# Interface mutations in a minibinder against molybdopterin synthase

Target, the molybdopterin synthase catalytic subunit from a Planctomycetota bacterium: MASPSSPLRIRHARIHDGPLRGDLVSPAALIAPGHGALTSFLGVVRDHSRGRTVTALHYECYRPMAQKVLAALIDESAARFDRDLSASIVHGLGPMVPGDVALAIHVGSAHRAAALDACRHLIERIKQDLPMWKRERSADGTDAWLAGS

Starting binder, 94 residues: MILSLLKKLLKAEEFLTDEELVEFIRELARRHASRVREALKEGGREGREARKVIRELLRRAEEAVKRIESSPEEEKEFYEDVKRLLEAVKEAER

Backbone model:
Amino acid sequence: MASPSSPLRIRHARIHDGPLRGDLVSPAALIAPGHGALTSFLGVVRDHSRGRTVTALHYECYRPMAQKVLAALIDESAARFDRDLSASIVHGLGPMVPGDVALAIHVGSAHRAAALDACRHLIERIKQDLPMWKRERSADGTDAWLAGS
Amino acid sequence: MILSLLKKLLKAEEFLTDEELVEFIRELARRHASRVREALKEGGREGREARKVIRELLRRAEEAVKRIESSPEEEKEFYEDVKRLLEAVKEAER
Repeated sequence: MASPSSPLRIRHARIHDGPLRGDLVSPAALIAPGHGALTSFLGVVRDHSRGRTVTALHYECYRPMAQKVLAALIDESAARFDRDLSASIVHGLGPMVPGDVALAIHVGSAHRAAALDACRHLIERIKQDLPMWKRERSADGTDAWLAGS
Repeated sequence: MILSLLKKLLKAEEFLTDEELVEFIRELARRHASRVREALKEGGREGREARKVIRELLRRAEEAVKRIESSPEEEKEFYEDVKRLLEAVKEAER
């Protein structure tokens, strides 16, 4: 066990094949006695988009780039909000359907403001900067390619 | 559509090793040529922006190829892939 001034810092960034289930959506690995706050965000595939009913999605990326962007965003969030921040981000890849979880963000910090602010920041930065795209299938059987997560 | 992705890629390339950037450009050329060609044919500002971003990505990838030690065959394959993307840009500007 490190001294009381050496808090746990988990920094995980991962691209996962398929929807996120079970332990992948759980923040439990980030529970630590030095971190009094733990927050999560789950990005869930919606059944509608751009005025259309969505029946399926397919996420695609260049995995090494996406993993590095996610890791860099965690480091940036730690530098900005709490240098001892723990964070885990997993983004799903490939085919999914409405109701599947495509993105899981977990953030642990000594203080709730830092955890909540970092989580919000990560959500926005992922939307802005993660090089991910998706193909949406609409109920009428047509596909559309869209940028973003 | 793909312009937004291309801009994200240009911004994110600073996080890649030279080897990863080279492989990414080869993947773009081999697997996504039709989507790139479609974006390059967009009219107006969006089409001009897409052409600029692709040229810059190709320039950076070419510099990366020069910094890494590739086999002669790997280097040849890279330049053949890059040539095809450049040809697509030139076709879109005709």

The site on the target combined nonpolar surface (Met65, Val69, Pro131), aromatic rings (Tyr62, Trp133, Trp145) and charged side chains (Glu60, Lys68, Arg125, Asp129). The binder met it with its N-terminus, its first two helices and the loop between them. All structures and binding outcomes here were computed, and none was measured. Each mutant was built on the best design so far, and mutations always refer to the binder.

## Lys8Glu

Of the starting design and the Lys8Glu mutant, the better predicted binder was the starting design, by far. Lys8, in helix 1, had hydrogen-bonded to the backbone of target Lys127 and lain against Gln128, Asp129 and Pro131. The mutant could not be placed reliably. Glutamate cannot donate that bond and was probably repelled by target Asp129.

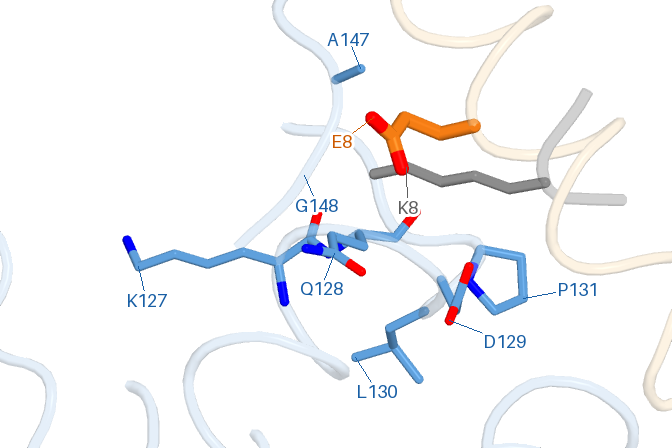
Lys8Glu, with the old side chain gray, the new one orange, and target residues including Lys127, Asp129 and Pro131 blue. The close-ups each come from a single predicted structure, whose polar contacts are dashed; only those that persist from model to model count as bonds in the text.

## Leu5Ile and Leu16Phe

Under Leu5Ile and Leu16Phe, the predicted interface became weaker. Leu5 in helix 1 had touched target Pro131 and Trp133, and Leu16 in the loop had touched target Met65. The mutant's binding mode was uncertain, so neither the shifted branch nor the bulkier ring could be singled out.

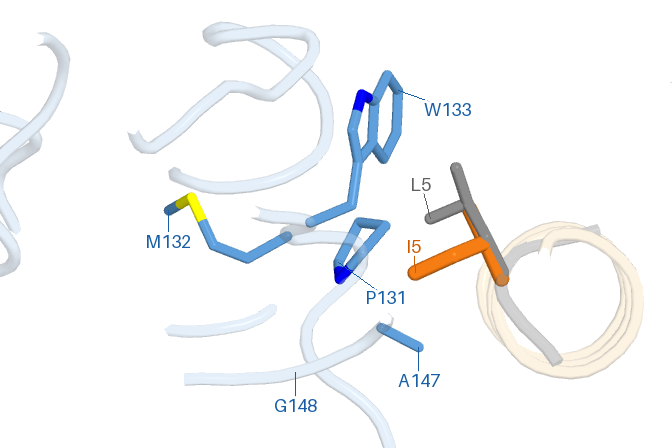
Leu5Ile beside target Pro131, Met132 and Trp133.

## Leu9Arg

Versus the starting design, Leu9Arg was predicted to be a much weaker binder. Leu9 in helix 1 had rested on target Met65 and Pro131, and no dependable complex emerged with arginine. The likely cost was burying a charge against nonpolar surface.

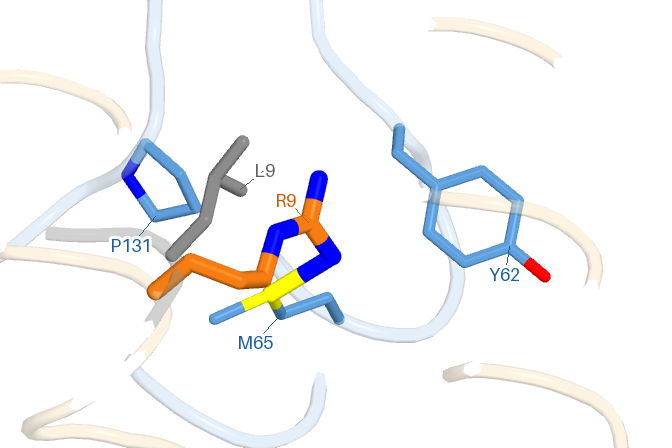
Leu9Arg near target Tyr62, Met65 and Pro131.

## Ala12Gln and Glu20Gly

For Ala12Gln with Glu20Gly, the computed verdict was strongly unfavorable. Ala12 in helix 1 had sat against target Met65. Glu20 in helix 2 had made a backbone hydrogen bond with target Tyr62, touched Pro64 and formed a salt bridge with Lys68. The mutant's position was unresolved. Glutamine may have crowded a close fit, while glycine gave up the charge and may have loosened the helix.

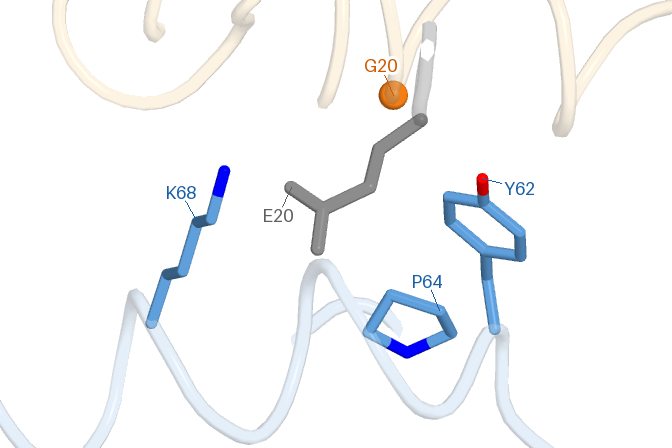
Glu20Gly with target Tyr62, Pro64 and Lys68.

## Lys11Gly and Phe15Gln

Lys11Gly and Phe15Gln, both in helix 1, yielded a far looser binder in the prediction. Lys11 had paired with target Asp129, despite the like charge of Arg125 nearby. Phe15 had covered target Lys68, Val69 and Ala72. The mutant had no trustworthy placement, and the loss of a salt bridge, of nonpolar cover or of helix stability could each have contributed.

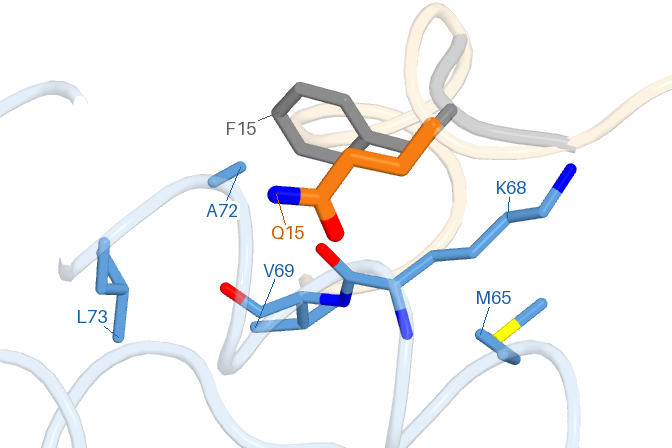
Phe15Gln, overlaid on the earlier design's pose, with target Lys68, Val69 and Ala72.

## Leu9Lys and Arg35Phe

Swapping in Leu9Lys and Arg35Phe left predicted binding much weaker, with no well-defined complex. Arg35 in helix 2 had leaned on target Trp145. Lysine at position 9, like arginine earlier, put a charge where leucine had met target Met65 and Pro131. That was a plausible cause, although the phenylalanine's share was unknown.

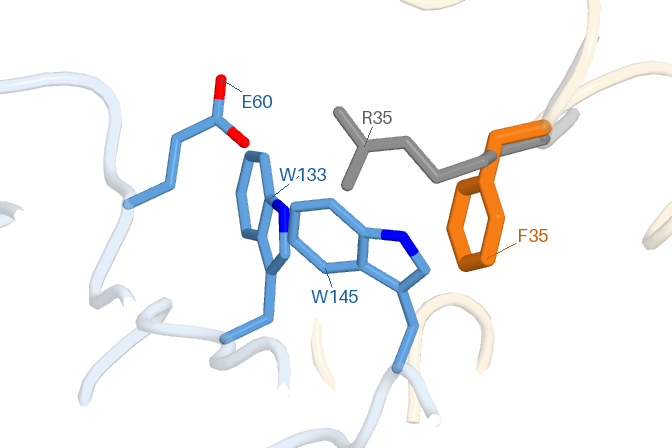
Arg35Phe, overlaid on the earlier design's pose, with target Glu60, Trp133 and Trp145.

## Phe15Leu

Between the starting design and Phe15Leu, the better predicted binder was the mutant. Leucine kept the backbone hydrogen bond to target Lys68 and the packing against Lys68 and Val69, but no longer reached Ala72. A smaller nonpolar side chain may have fitted this target helix more comfortably, though the contacts alone did not explain the gain. This became the best design so far.

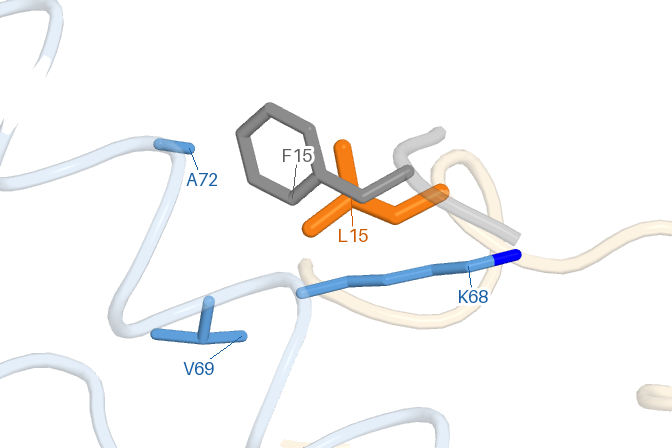
Phe15Leu against target Lys68, Val69 and Ala72.

## Ile2Met and His32Gln

With Ile2Met and His32Gln, the modelled interface became stronger. Near the N-terminus, position 2 moved from target Trp133 to Trp145. In helix 2, Gln32 kept histidine's contact with target Trp133 and added a hydrogen bond to Glu60, a natural partner for an amide donor. Binder Glu27 also came against target Tyr62. The two effects could not be separated, and both mutations were carried forward.

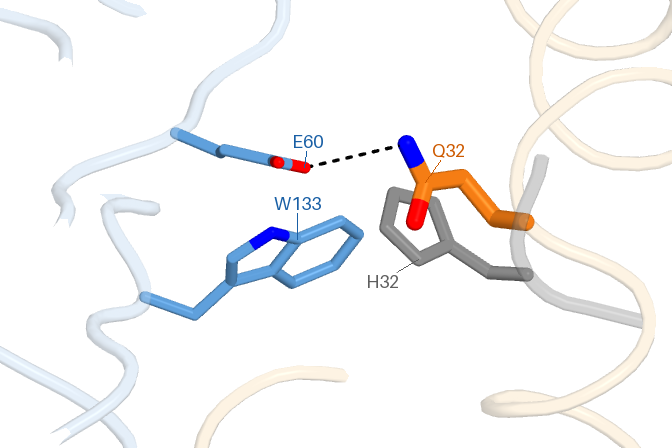
His32Gln with target Glu60 and Trp133.

## Glu23Ala

Against the best design so far, Glu23Ala was expected to be the weaker binder. This helix 2 position only grazed target Tyr62 before and after, so the contacts did not account for the loss.

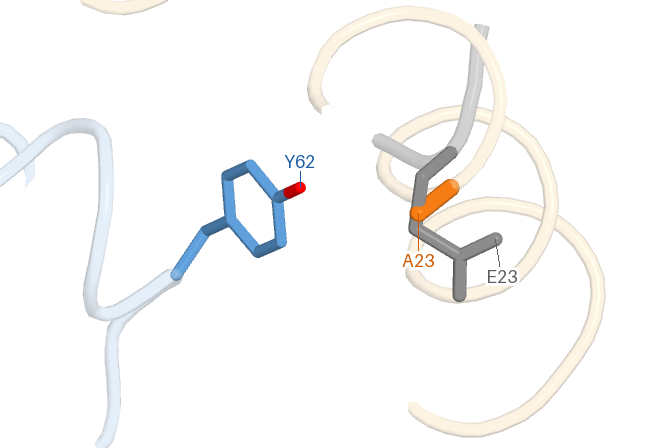
Glu23Ala beside target Tyr62.

## Leu15Trp and Leu16Gly

The predicted effect of Leu15Trp with Leu16Gly was highly unfavorable. Leu15 had packed against target Lys68 and Val69, and Leu16 against target Tyr62 and Met65. The mutant found no convincing position. Tryptophan may have been too large, while glycine removed a nonpolar contact and probably made the loop more flexible.

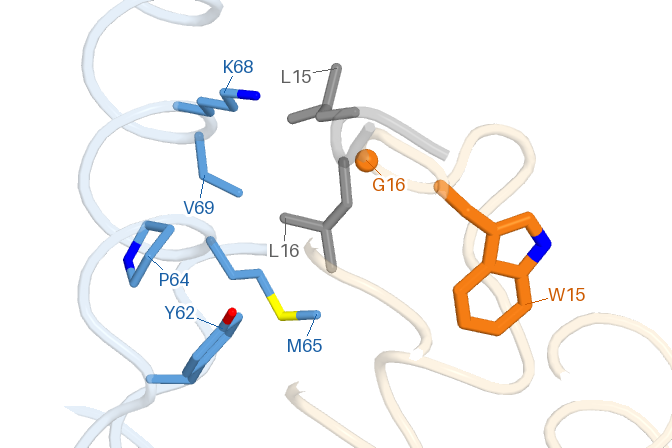
Leu15Trp and Leu16Gly, overlaid on the earlier design's pose, with target Tyr62, Met65, Lys68 and Val69.

## Ala12Leu and Arg35Tyr

Ala12Leu and Arg35Tyr together gave a much looser predicted binder, of uncertain orientation. In the best design so far, Arg35 formed a salt bridge with target Glu60 and lay against Trp133 and Trp145, and tyrosine could not supply its charge. Leucine at position 12, like glutamine earlier, may have lacked room beside target Met65.

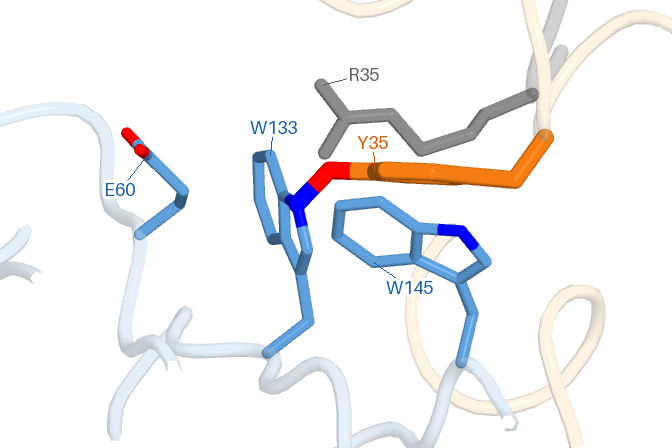
Arg35Tyr with target Glu60, Trp133 and Trp145.

## Leu5Ile and Glu23Asp

Introducing Leu5Ile and Glu23Asp made the design a stronger binder in the model. Ile5 kept contact with target Trp133 and traded Pro131 for Met132 and Ala147. The shorter Asp23 packed against target Tyr62 and hydrogen-bonded to it, while binder Gln32 lost its bond to target Glu60. Both mutations were kept. Leu5Ile had earlier lost alongside Leu16Phe, a reminder that a pair's result need not describe each member.

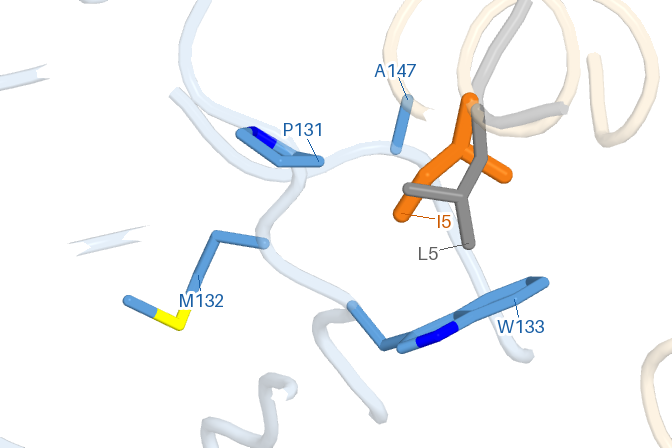
Leu5Ile among target Pro131, Met132, Trp133 and Ala147.

## Thr17Ser and Glu20Gln

Of the best design so far and the Thr17Ser, Glu20Gln mutant, the former was predicted to bind far better. Gln20 retained the backbone hydrogen bond with target Tyr62 but lost the salt bridge to Lys68. In the loop, Ser17 lost threonine's faint contact with that lysine. Binder Leu9 gained contact with target Trp133, while binder Gln32 lost a hydrogen bond to it. The missing charge seemed the likeliest cause, though it was not tested alone.

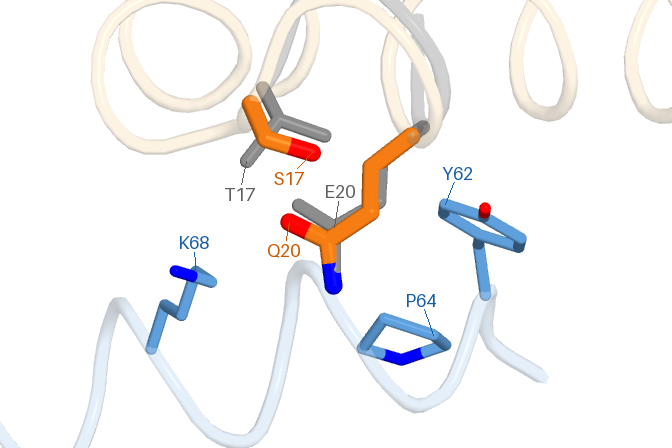
Glu20Gln and Thr17Ser with target Tyr62, Pro64 and Lys68.

## Met1Gly and Ile25Met

Under Met1Gly and Ile25Met, the computed interface became neither clearly stronger nor weaker, and the pair was not kept. Met1 had rested on target Leu146, whereas Gly1 just brushed target Ala147. Position 25 in helix 2 made no lasting contact in either form. Binder Gln32 again lost its hydrogen bond to target Trp133, suggesting that neither this bond nor the Met1 side chain was essential.

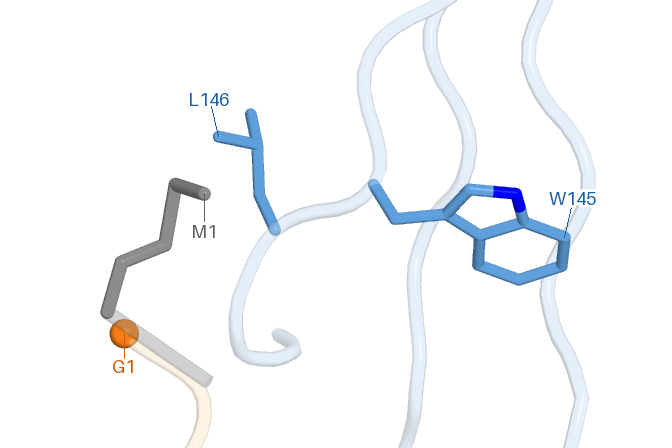
Met1Gly near target Trp145 and Leu146.

## Ile5Phe

Compared with the best design so far, Ile5Phe was the weaker predicted binder. The ring kept contact with target Met132 and Trp133 and reached Pro131, but lost Ala147. A compact aliphatic side chain apparently matched this surface better.

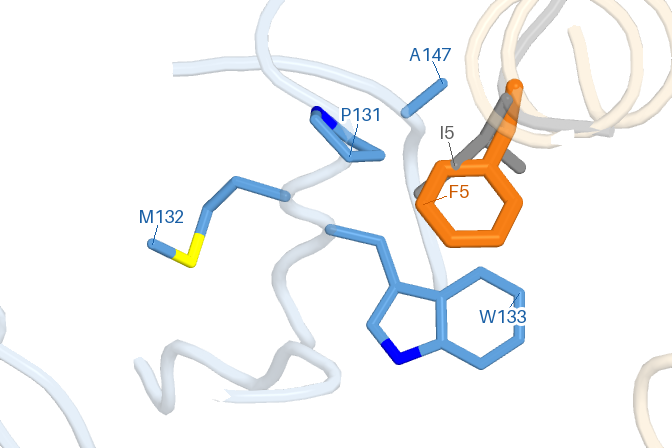
Ile5Phe among target Pro131, Met132, Trp133 and Ala147.

## Leu15Ile

For Leu15Ile, the computed binding verdict was unfavorable. The backbone hydrogen bond to target Lys68 and the packing against Lys68 and Val69 all persisted, so the contacts offered no explanation. Isoleucine branches closer to the backbone, which may have suited the end of helix 1 less well.

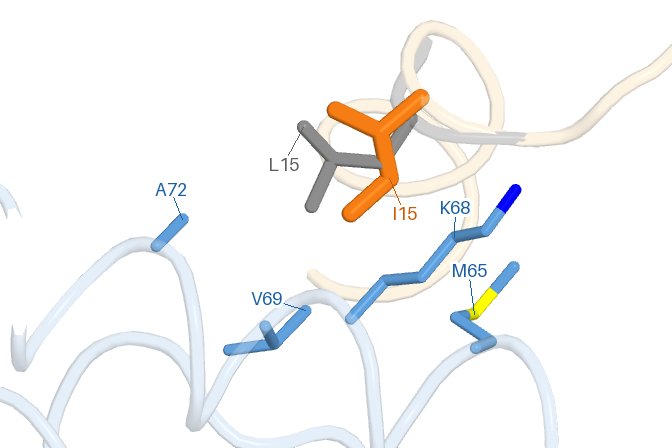
Leu15Ile with target Met65, Lys68, Val69 and Ala72.

## Ala12Pro and Glu20Arg

Applying Ala12Pro and Glu20Arg yielded a far looser modelled binder, which could not be located on the target with confidence. Proline probably distorted helix 1 where alanine had met target Met65. Arginine replaced the salt-bridge partner of target Lys68 with a like charge. Either might have been enough.

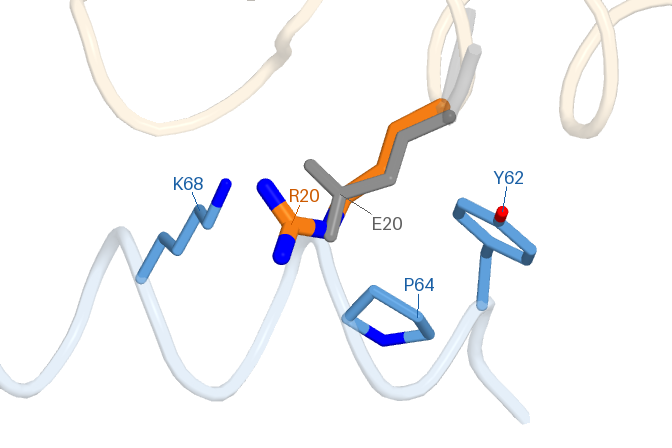
Glu20Arg, overlaid on the earlier design's pose, with target Tyr62, Pro64 and Lys68.

## Glu13His and Glu27Phe

Swapping in Glu13His and Glu27Phe left the design a stronger predicted binder, and both were kept. Position 13 in helix 1 only skimmed target Met65 either way. In helix 2, Glu27 had touched target Tyr62, whereas Phe27 spanned target Cys61, Tyr62 and Trp133. This aromatic packing plausibly helped, though it was not isolated. Binder Leu9 also gained contact with target Trp133, and binder Glu20 with target Pro64. Binder Gln32 lost its hydrogen bond to target Trp133, and binder Arg35 its salt bridge to target Glu60.

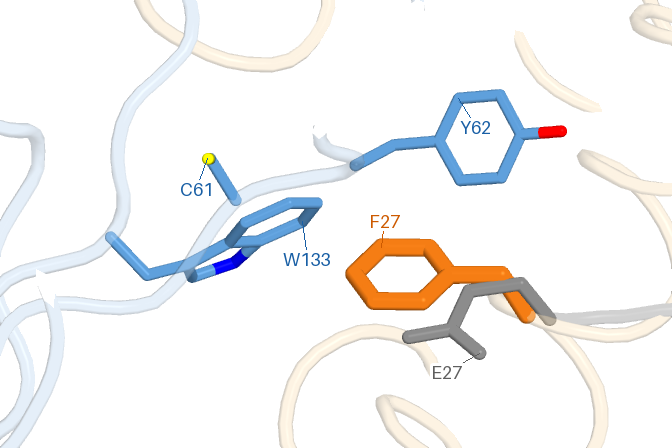
Glu27Phe with target Cys61, Tyr62 and Trp133.

## The resulting design and what the target favored

The best design overall carried Ile2Met, Leu5Ile, Glu13His, Phe15Leu, Glu23Asp, Glu27Phe and His32Gln. It was predicted to bind far better than the start, with a confidently modelled interface.

Final sequence: MMLSILKKLLKAHELLTDEELVDFIRFLARRQASRVREALKEGGREGREARKVIRELLRRAEEAVKRIESSPEEEKEFYEDVKRLLEAVKEAER

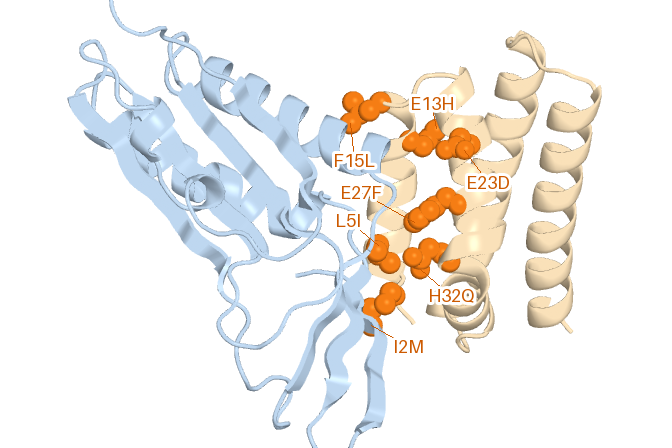
The whole final complex, with the target pale blue, the binder pale orange and side chains that differ from the start as orange spheres.

The predictions favored a nonpolar center of closely fitted side chains. Binder Leu9, Ala12, Leu16 and Phe24 surrounded target Met65. At position 15, against target Lys68 and Val69, leucine outperformed both phenylalanine and isoleucine. At position 5, against target Trp133 and Ala147, isoleucine outperformed phenylalanine. An aromatic ring appeared to suit position 27, where it reached both target Tyr62 and Trp133.

Around that center, they favored matched polar groups: lysines at 8 and 11 toward the target's Lys127 backbone and Asp129, glutamate at 20 for target Lys68, and aspartate at 23 for target Tyr62. In the final model, binder Gln32 again hydrogen-bonded to target Glu60, and binder Arg35 lay against target Trp133 and Trp145.

The clearest things to avoid, each tested alone, were an acid at 8 and arginine at 9, with a smaller predicted penalty for alanine at 23. With less certainty, because they came in pairs, the predictions also disfavored replacing Ala12 with anything larger, removing the negative charge at 20, exchanging Leu16, making position 35 aromatic, and putting glycine or proline in the contacting helices.